Client: The target is the bacterial plasmid stabilization protein, with this sequence: MYSLKIHKEALKFIQSRSVSEKKIIKTKLNLLTENPFTHPRLDIKKMKGEEGVFRLRSGKIRIIYQVKESELLILVITAGFRGDIYKK
The starting binder is a nanobody, numbered sequentially from its first residue: QVQLQESGGGLVQAGGSLRVSCAASGRYTDGYDMAWFRQAPGKEREFLAAMDIIGIPEYGDSVRGRFTISRDYAKNSVDLQLDGLRPEDTAVYYCAAGRSVRDLTRPEEYAYWGQGTQVTVSS

The two are predicted to dock like this:
């Protein structure tokens, strides 16, 4: 099972979501710790041009994370809405 | 891997307040769901409050409205403010930590526990 660490700006974005959105996001993050590469209930895509970087979709929200396999670590880099997330 | 240390317990008069704190140390501790439980003699361990890794609080029915959980990112601690204390709140208060907790109210989901801090409420 992977450890999860959330960068402070991504955490701020997630914390500003509604209670119901946050509960959905928490459930999906829990599932990521089981398998950060694929899961039947997760919408995951590998990001082009960057090794070990993936995108999790939750409705209008995108969560970009890096998997550091040697550390068994998932690092959430950023979170945002579709149009905002890809400008970073 | 994770070590938890509670503090802030003590003796207080009914109607009074206390703040108990849980300091977490170890690798990636900010990635843990954190909770407070209590146990009085002869009773089962009771869920009080939890704060997950994304800041969602949850409260047990018996303490809702009286206790407030908060997290101090600078100190890497999770605090429980105990207001309106009653003699029935007398117990050992335990901090717990777990990864990927699905049901925050269940003690079985928490792998790490502090040694506890005594809260005693006199009438």
The effects on binding discussed here are plausible, but structures and outcomes alike are computed, not measured. Round one changes three neighbours in the binder's CDR3: R99K, S100D and V101E. What happens to affinity for the target when they are introduced together?

Consultant: In the starting design, R99 hydrogen-bonds to the target's S3. S100 sits against the target's N30 and hydrogen-bonds to T33, while V101 uses its backbone to hydrogen-bond to K26 and N30. Predicted affinity falls sharply, and the starting design remains the incumbent. The triple variant has no dependable modelled pose, so its new contacts can't be read. Two added negative charges may upset this stretch of loop, but the round can't say which mutation does the damage.

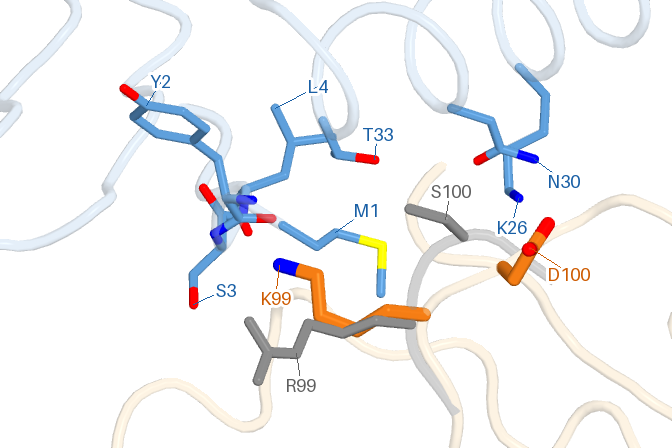
Close-up of R99K and S100D laid onto the earlier design's pose, with the old side chains gray, the new ones orange and the target's M1, Y2, S3, L4, K26, N30 and T33 blue. Only one of the repeated predictions is pictured each time, with dashes for its possible hydrogen bonds; the description keeps to bonds found in a majority of the models.

Client: Round two takes only the middle one of those positions, with S100A. How would you characterise its impact on the bound state?

Consultant: S100 is the serine that touches the target's N30 and hydrogen-bonds to T33. The bound state is predicted to be stabilised, and S100A becomes the incumbent. A100 still rests against N30 but gives up the bond to T33, and elsewhere the binder's R27 loses its salt bridge with the target's E71. The listed contacts therefore don't explain the gain. One possibility is that a small apolar side chain is simply easier to bury here than a hydroxyl.

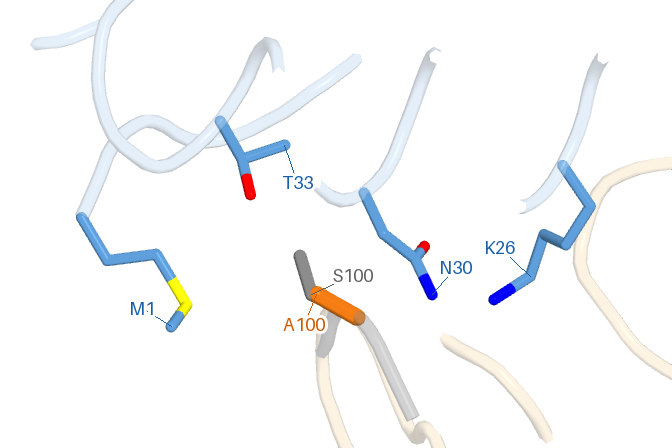
Close-up of S100A with the target's M1, K26, N30 and T33.

Client: Round three moves to CDR2, with I54A. Does this variant retain less affinity for the target than the incumbent?

Consultant: I54 lies among the target's I14, K22 and K26, touching an isoleucine and the side chains of two lysines. Yes, it is predicted to retain far less, and the incumbent stays. No reliable pose emerges for A54. The likely reason is size: alanine is too short to replace the apolar surface that isoleucine buries.

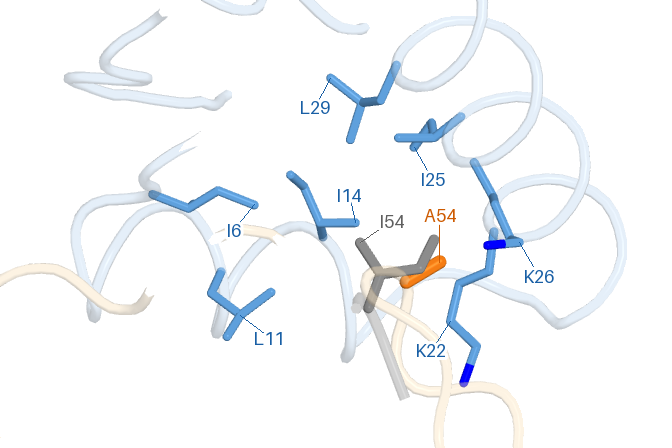
Close-up of I54A with the target's I6, L11, I14, K22, I25, K26 and L29.

Client: Round four is R27K, in CDR1. If it were chosen, would the binder hold onto the target more firmly?

Consultant: In the incumbent, R27 only grazes the target's E71. No, the prediction is that it would hold about as firmly as before, so R27 is kept. K27 makes no lasting contact with the target. That fits a position contributing little in this design: the positive charge is preserved, and there was hardly any contact to lose.

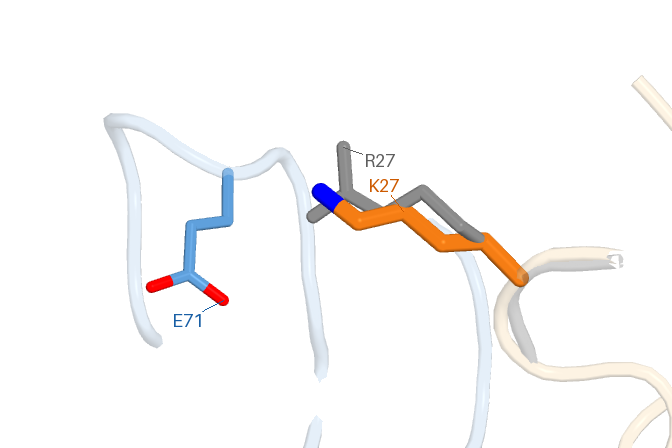
Close-up of R27K with the target's E71.

Client: Round five is I53F, next door to I54. What happens to affinity?

Consultant: I53 covers the target's L4 and part of K26. Predicted affinity holds steady, and the incumbent keeps its isoleucine. F53 reaches further, touching I6 and L29 as well as L4 and K26. Around it, the binder's D30 contacts K5 and hydrogen-bonds to the backbone of I6, and D52 forms a salt bridge with K26. Against that, R99 loses its bond to S3, and V101 loses its backbone bonds to K26 and N30. The gains and losses may roughly cancel.

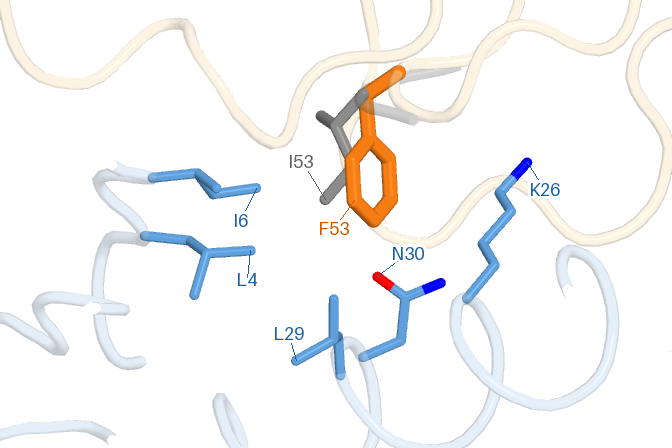
Close-up of I53F with the target's L4, I6, K26, L29 and N30.

Client: Round six combines D30N and D33N in CDR1 with G55I in CDR2. How would you characterise the impact on the bound state?

Consultant: Both aspartates face lysines on the target: D30 forms a salt bridge with K5, and D33 forms one with K26. G55 merely brushes Q15 and K22. The bound state is predicted to be strongly destabilised, and the incumbent stands. None of the three new residues has a trustworthy modelled position. Asparagine is similar in size to aspartate but carries no charge, so losing the attraction to lysine may contribute. G55I also puts bulk where there was none, and the round doesn't separate the effects.

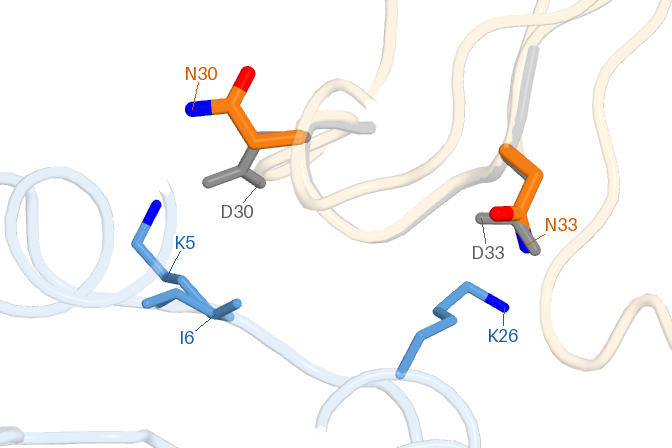
Close-up of D30N and D33N laid onto the earlier design's pose, with the target's K5, I6 and K26.

Client: Round seven returns to position 53 with I53H. Does the variant retain less affinity than the incumbent?

Consultant: I53 is the residue lying over the target's L4 and K26. Yes, much less is predicted to remain, and the mutation is dropped. H53 has no convincing placement against the target. Histidine is more polar than isoleucine, or than the phenylalanine of round five, and probably suits this partly greasy surface less well.

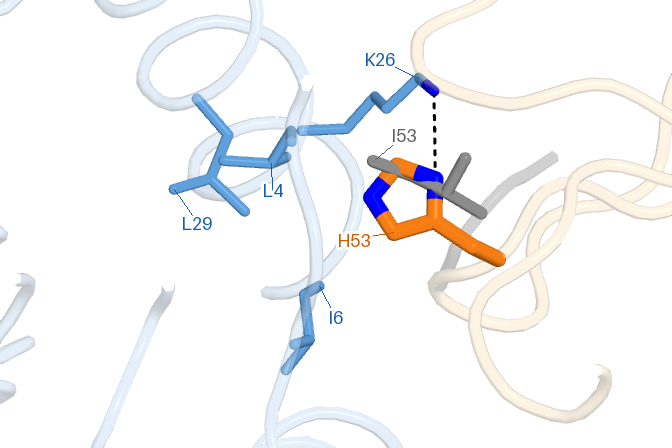
Close-up of I53H with the target's L4, I6, K26 and L29.

Client: Round eight puts the same residue one position along: I54H. Would the binder hold on more firmly with it?

Consultant: I54 fits against the target's I14, K22 and K26. No, the binder is predicted to hold far less firmly, so I54 stays in the incumbent. Again the computed pose can't be relied on. Histidine has more bulk than alanine but is polar, which suggests that filling space is not enough here and that the side chain should also be apolar.

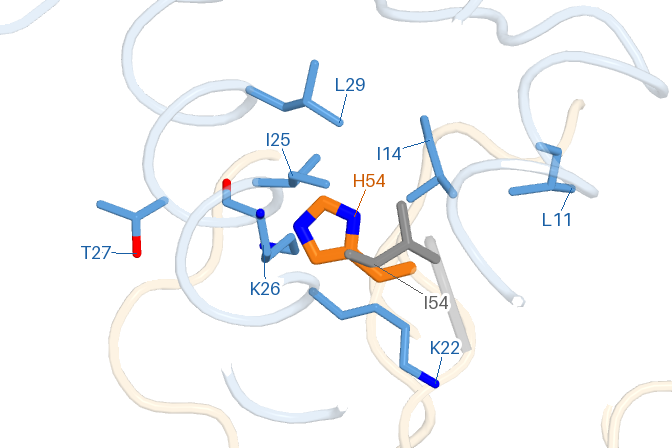
Close-up of I54H laid onto the earlier design's pose, with the target's L11, I14, K22, I25, K26, T27 and L29.

Client: Round nine is R99Q, back in CDR3. What happens to affinity?

Consultant: R99 hydrogen-bonds to the target's S3. Predicted affinity falls, though less drastically than in the round before, and the incumbent keeps its arginine. Q99 still makes the bond to S3, so the contacts don't account for the drop. Glutamine is shorter and uncharged, and one of those differences may matter.

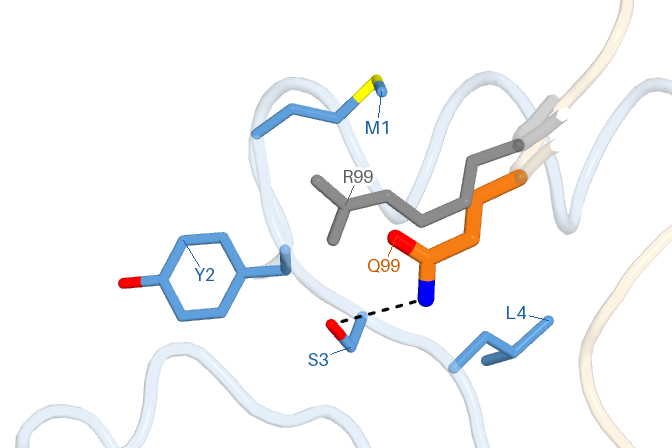
Close-up of R99Q with the target's M1, Y2, S3 and L4.

Client: Round ten is D33W, in CDR1. How would you characterise its impact on the bound state?

Consultant: D33 holds a salt bridge with the target's K26. The bound state is predicted to be severely destabilised, and D33 is retained. W33 has no well-defined place at the interface. Tryptophan removes the negative charge facing a lysine and adds a great deal of bulk, so the loss of charge pairing is a reasonable suspect.

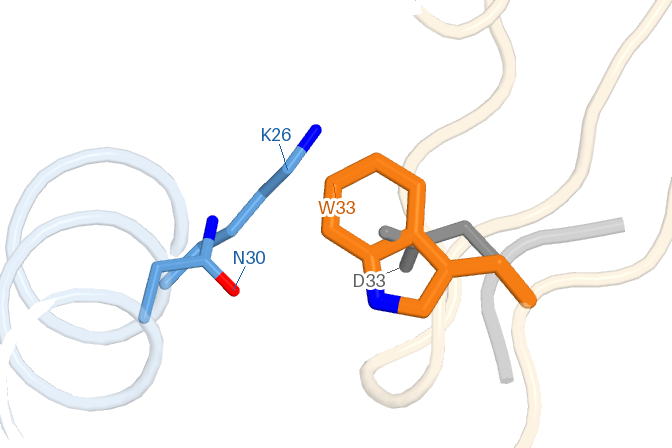
Close-up of D33W with the target's K26 and N30.

Client: Round eleven enlarges the incumbent's alanine in CDR3: A100I. Does that variant retain less affinity than the incumbent?

Consultant: A100 makes one small contact, with the target's N30. Yes, it is predicted to retain far less, and alanine stays. Yet I100 touches more of the target: L4, K26, L29, N30 and T33. The binder's Y28 shifts from S3 to K5, and D52 gains a salt bridge with K26, but V101 loses its backbone bonds to K26 and N30. The larger side chain may crowd the loop out of its better position.

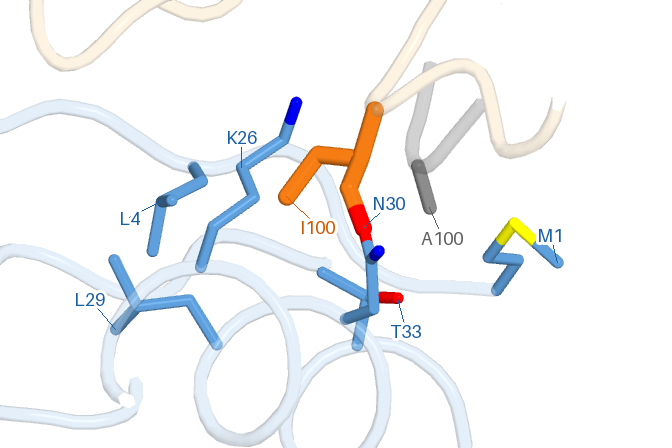
Close-up of A100I with the target's M1, L4, K26, L29, N30 and T33.

Client: Round twelve is D30M. Would the binder hold the target more firmly with it?

Consultant: D30 makes a salt bridge with the target's K5. No, it is predicted to hold less firmly, and D30 remains. M30 lies against K5 and I6. Elsewhere R27 pairs with E71, D52 pairs with K26, and R99 hydrogen-bonds to the backbone of M1. V101, however, loses its backbone bonds to K26 and N30, a possible cost that the new contacts don't repay.

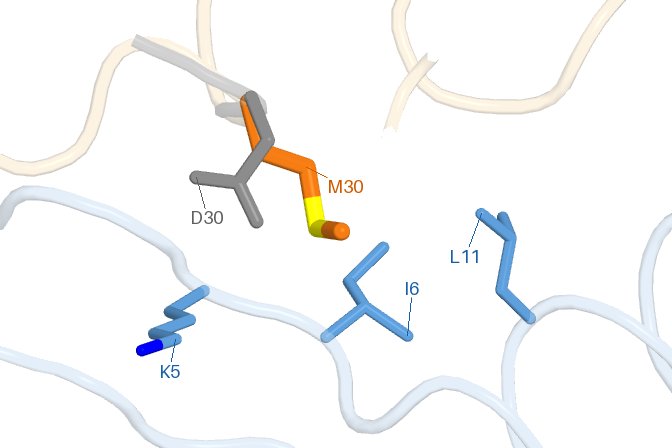
Close-up of D30M with the target's K5, I6 and L11.

Client: Round thirteen makes three mutations at once: D30S, I53Q and A100S. What happens to affinity?

Consultant: In the incumbent, D30 pairs with the target's K5, I53 covers L4 and K26, and A100 touches N30. Predicted affinity falls steeply, and all three mutations are set aside. S30 scarcely reaches K5. Q53 keeps its contacts with L4 and K26 and adds hydrogen bonds to K26 and N30, while S100 touches N30 and bonds to T33. R27 regains its salt bridge with E71, but V101's backbone bonds to K26 and N30 disappear. A polar side chain at 53 may be part of the trouble, though the blame can't be divided.

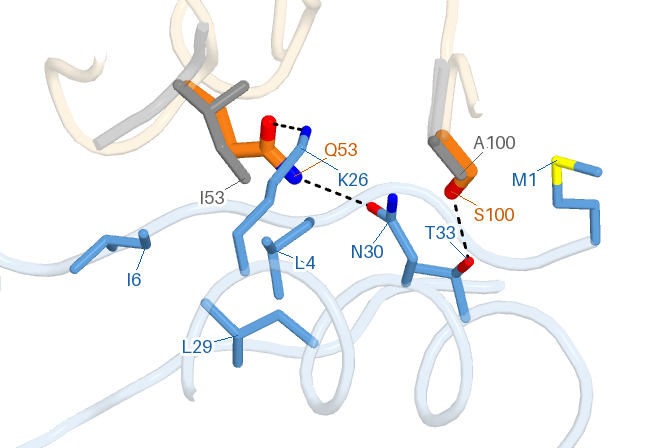
Close-up of I53Q and A100S with the target's M1, L4, I6, K26, L29, N30 and T33.

Client: Round fourteen is D30Q alone. How would you characterise its impact on the bound state?

Consultant: D30 is still the partner of the target's K5. The bound state is predicted to be stabilised, and D30Q joins S100A in the incumbent. Q30's side chain hydrogen-bonds to the backbone of I6 and rests against that residue. R27 forms its salt bridge with E71, and the backbones of the binder's G31 and the target's L4 hydrogen-bond to each other. Glutamine, polar but uncharged, can plausibly trade the lysine pairing for these contacts.

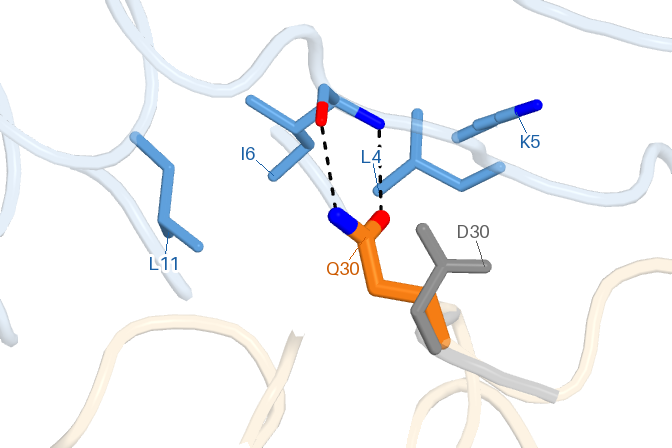
Close-up of D30Q with the target's L4, K5, I6 and L11.

Client: Round fifteen is the neighbouring G31K. Does the variant retain less affinity than the incumbent?

Consultant: G31 has no side chain, and its contact is the backbone-to-backbone hydrogen bond with the target's L4. Yes, far less is predicted to be retained, and G31 stays. K31 touches S3 and L4 and hydrogen-bonds to S3, and D52 pairs with K26. The bond between G31 and L4 is gone, as is V101's backbone bond to K26. A long, charged side chain probably fits poorly where the two backbones come so close.

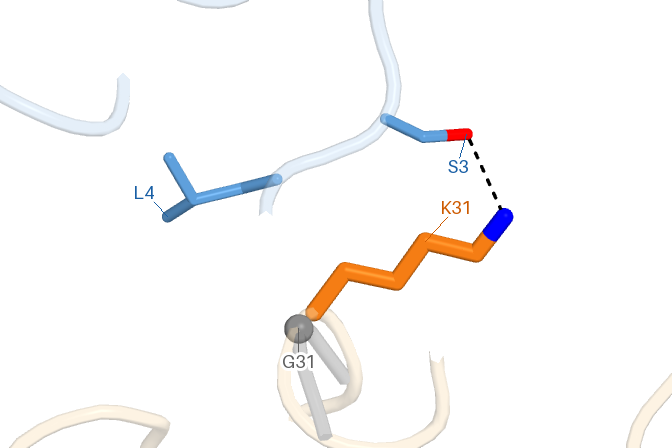
Close-up of G31K with the target's S3 and L4.

Client: Round sixteen combines Q30S, I54L and I56V. Would the binder hold on more firmly with all three?

Consultant: Q30 bonds to the backbone of the target's I6 and touches that residue. I54 contacts I14, K22, I25 and K26, and I56 contacts K22 and K23. Yes, more firmly, according to the prediction, and the triple variant becomes the incumbent. L54 keeps all four of its predecessor's contacts, V56 keeps only K22, and S30 just skims K5. The bond between G31 and L4 is lost. With fewer contacts overall, the gain isn't explained by them, and it can't be assigned to any one mutation. At 54 and 56, at least, the apolar character is preserved.

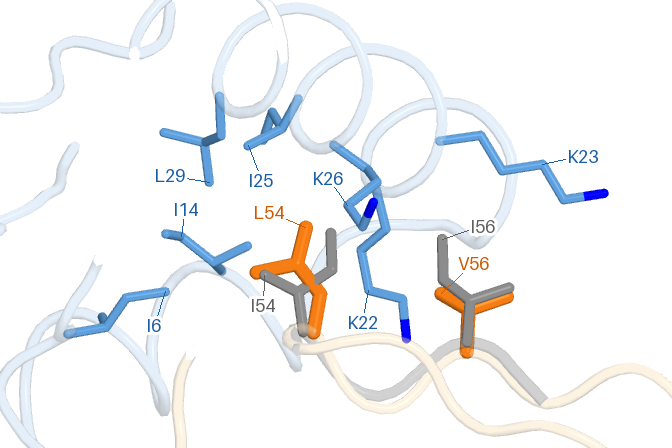
Close-up of I54L and I56V with the target's I6, I14, K22, K23, I25, K26 and L29.

Client: Which design is the overall best?

Consultant: The incumbent after round sixteen, predicted to bind far better than the start. It carries D30S, I54L, I56V and S100A: QVQLQESGGGLVQAGGSLRVSCAASGRYTSGYDMAWFRQAPGKEREFLAAMDILGVPEYGDSVRGRFTISRDYAKNSVDLQLDGLRPEDTAVYYCAAGRAVRDLTRPEEYAYWGQGTQVTVSS

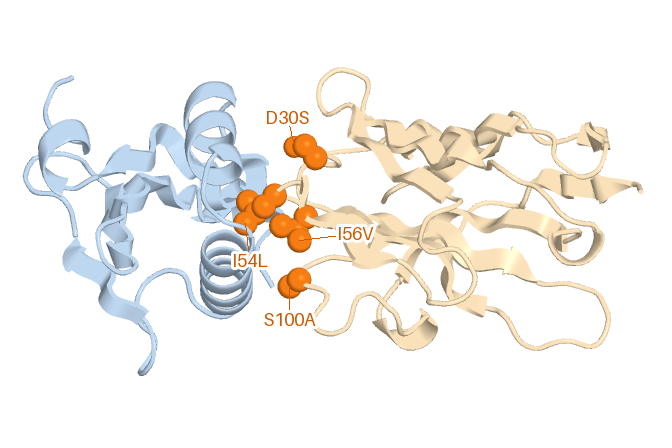
The whole final complex, with the target pale blue, the binder pale orange and the side chains that differ from the start shown as orange spheres.

Client: What, then, does this target want from a binder?

Consultant: The predictions favor an apolar CDR2 set against the target's lysine-rich helical surface. Position 54 matters most clearly: it needs a mid-sized apolar side chain among I14, K22, I25 and K26, since alanine and histidine both fail there. Position 53 also favors an apolar residue. Isoleucine and phenylalanine rank alike, histidine does badly, and glutamine fails in company with other mutations. Valine is acceptable at 56, though it was tried only in combination.

In CDR1, keep a negative charge at 33, opposite K26; both replacements fare badly, one of them alongside other mutations. Leave 31 as glycine. Position 30 is more flexible: glutamine alone helps and methionine alone hurts, while serine appears in one poor combination and one good one. Position 27 tolerates arginine or lysine.

In CDR3, position 100 favors something small and apolar; alanine beats serine, and isoleucine is much worse despite touching more. Arginine is the better choice at 99. V101's backbone bonds to K26 and N30, and R102's salt bridge with E34, are present in the final design, but neither residue was tested alone. Above all, avoid judging a mutation by its number of contacts: several variants gain contacts and are still predicted to bind less well.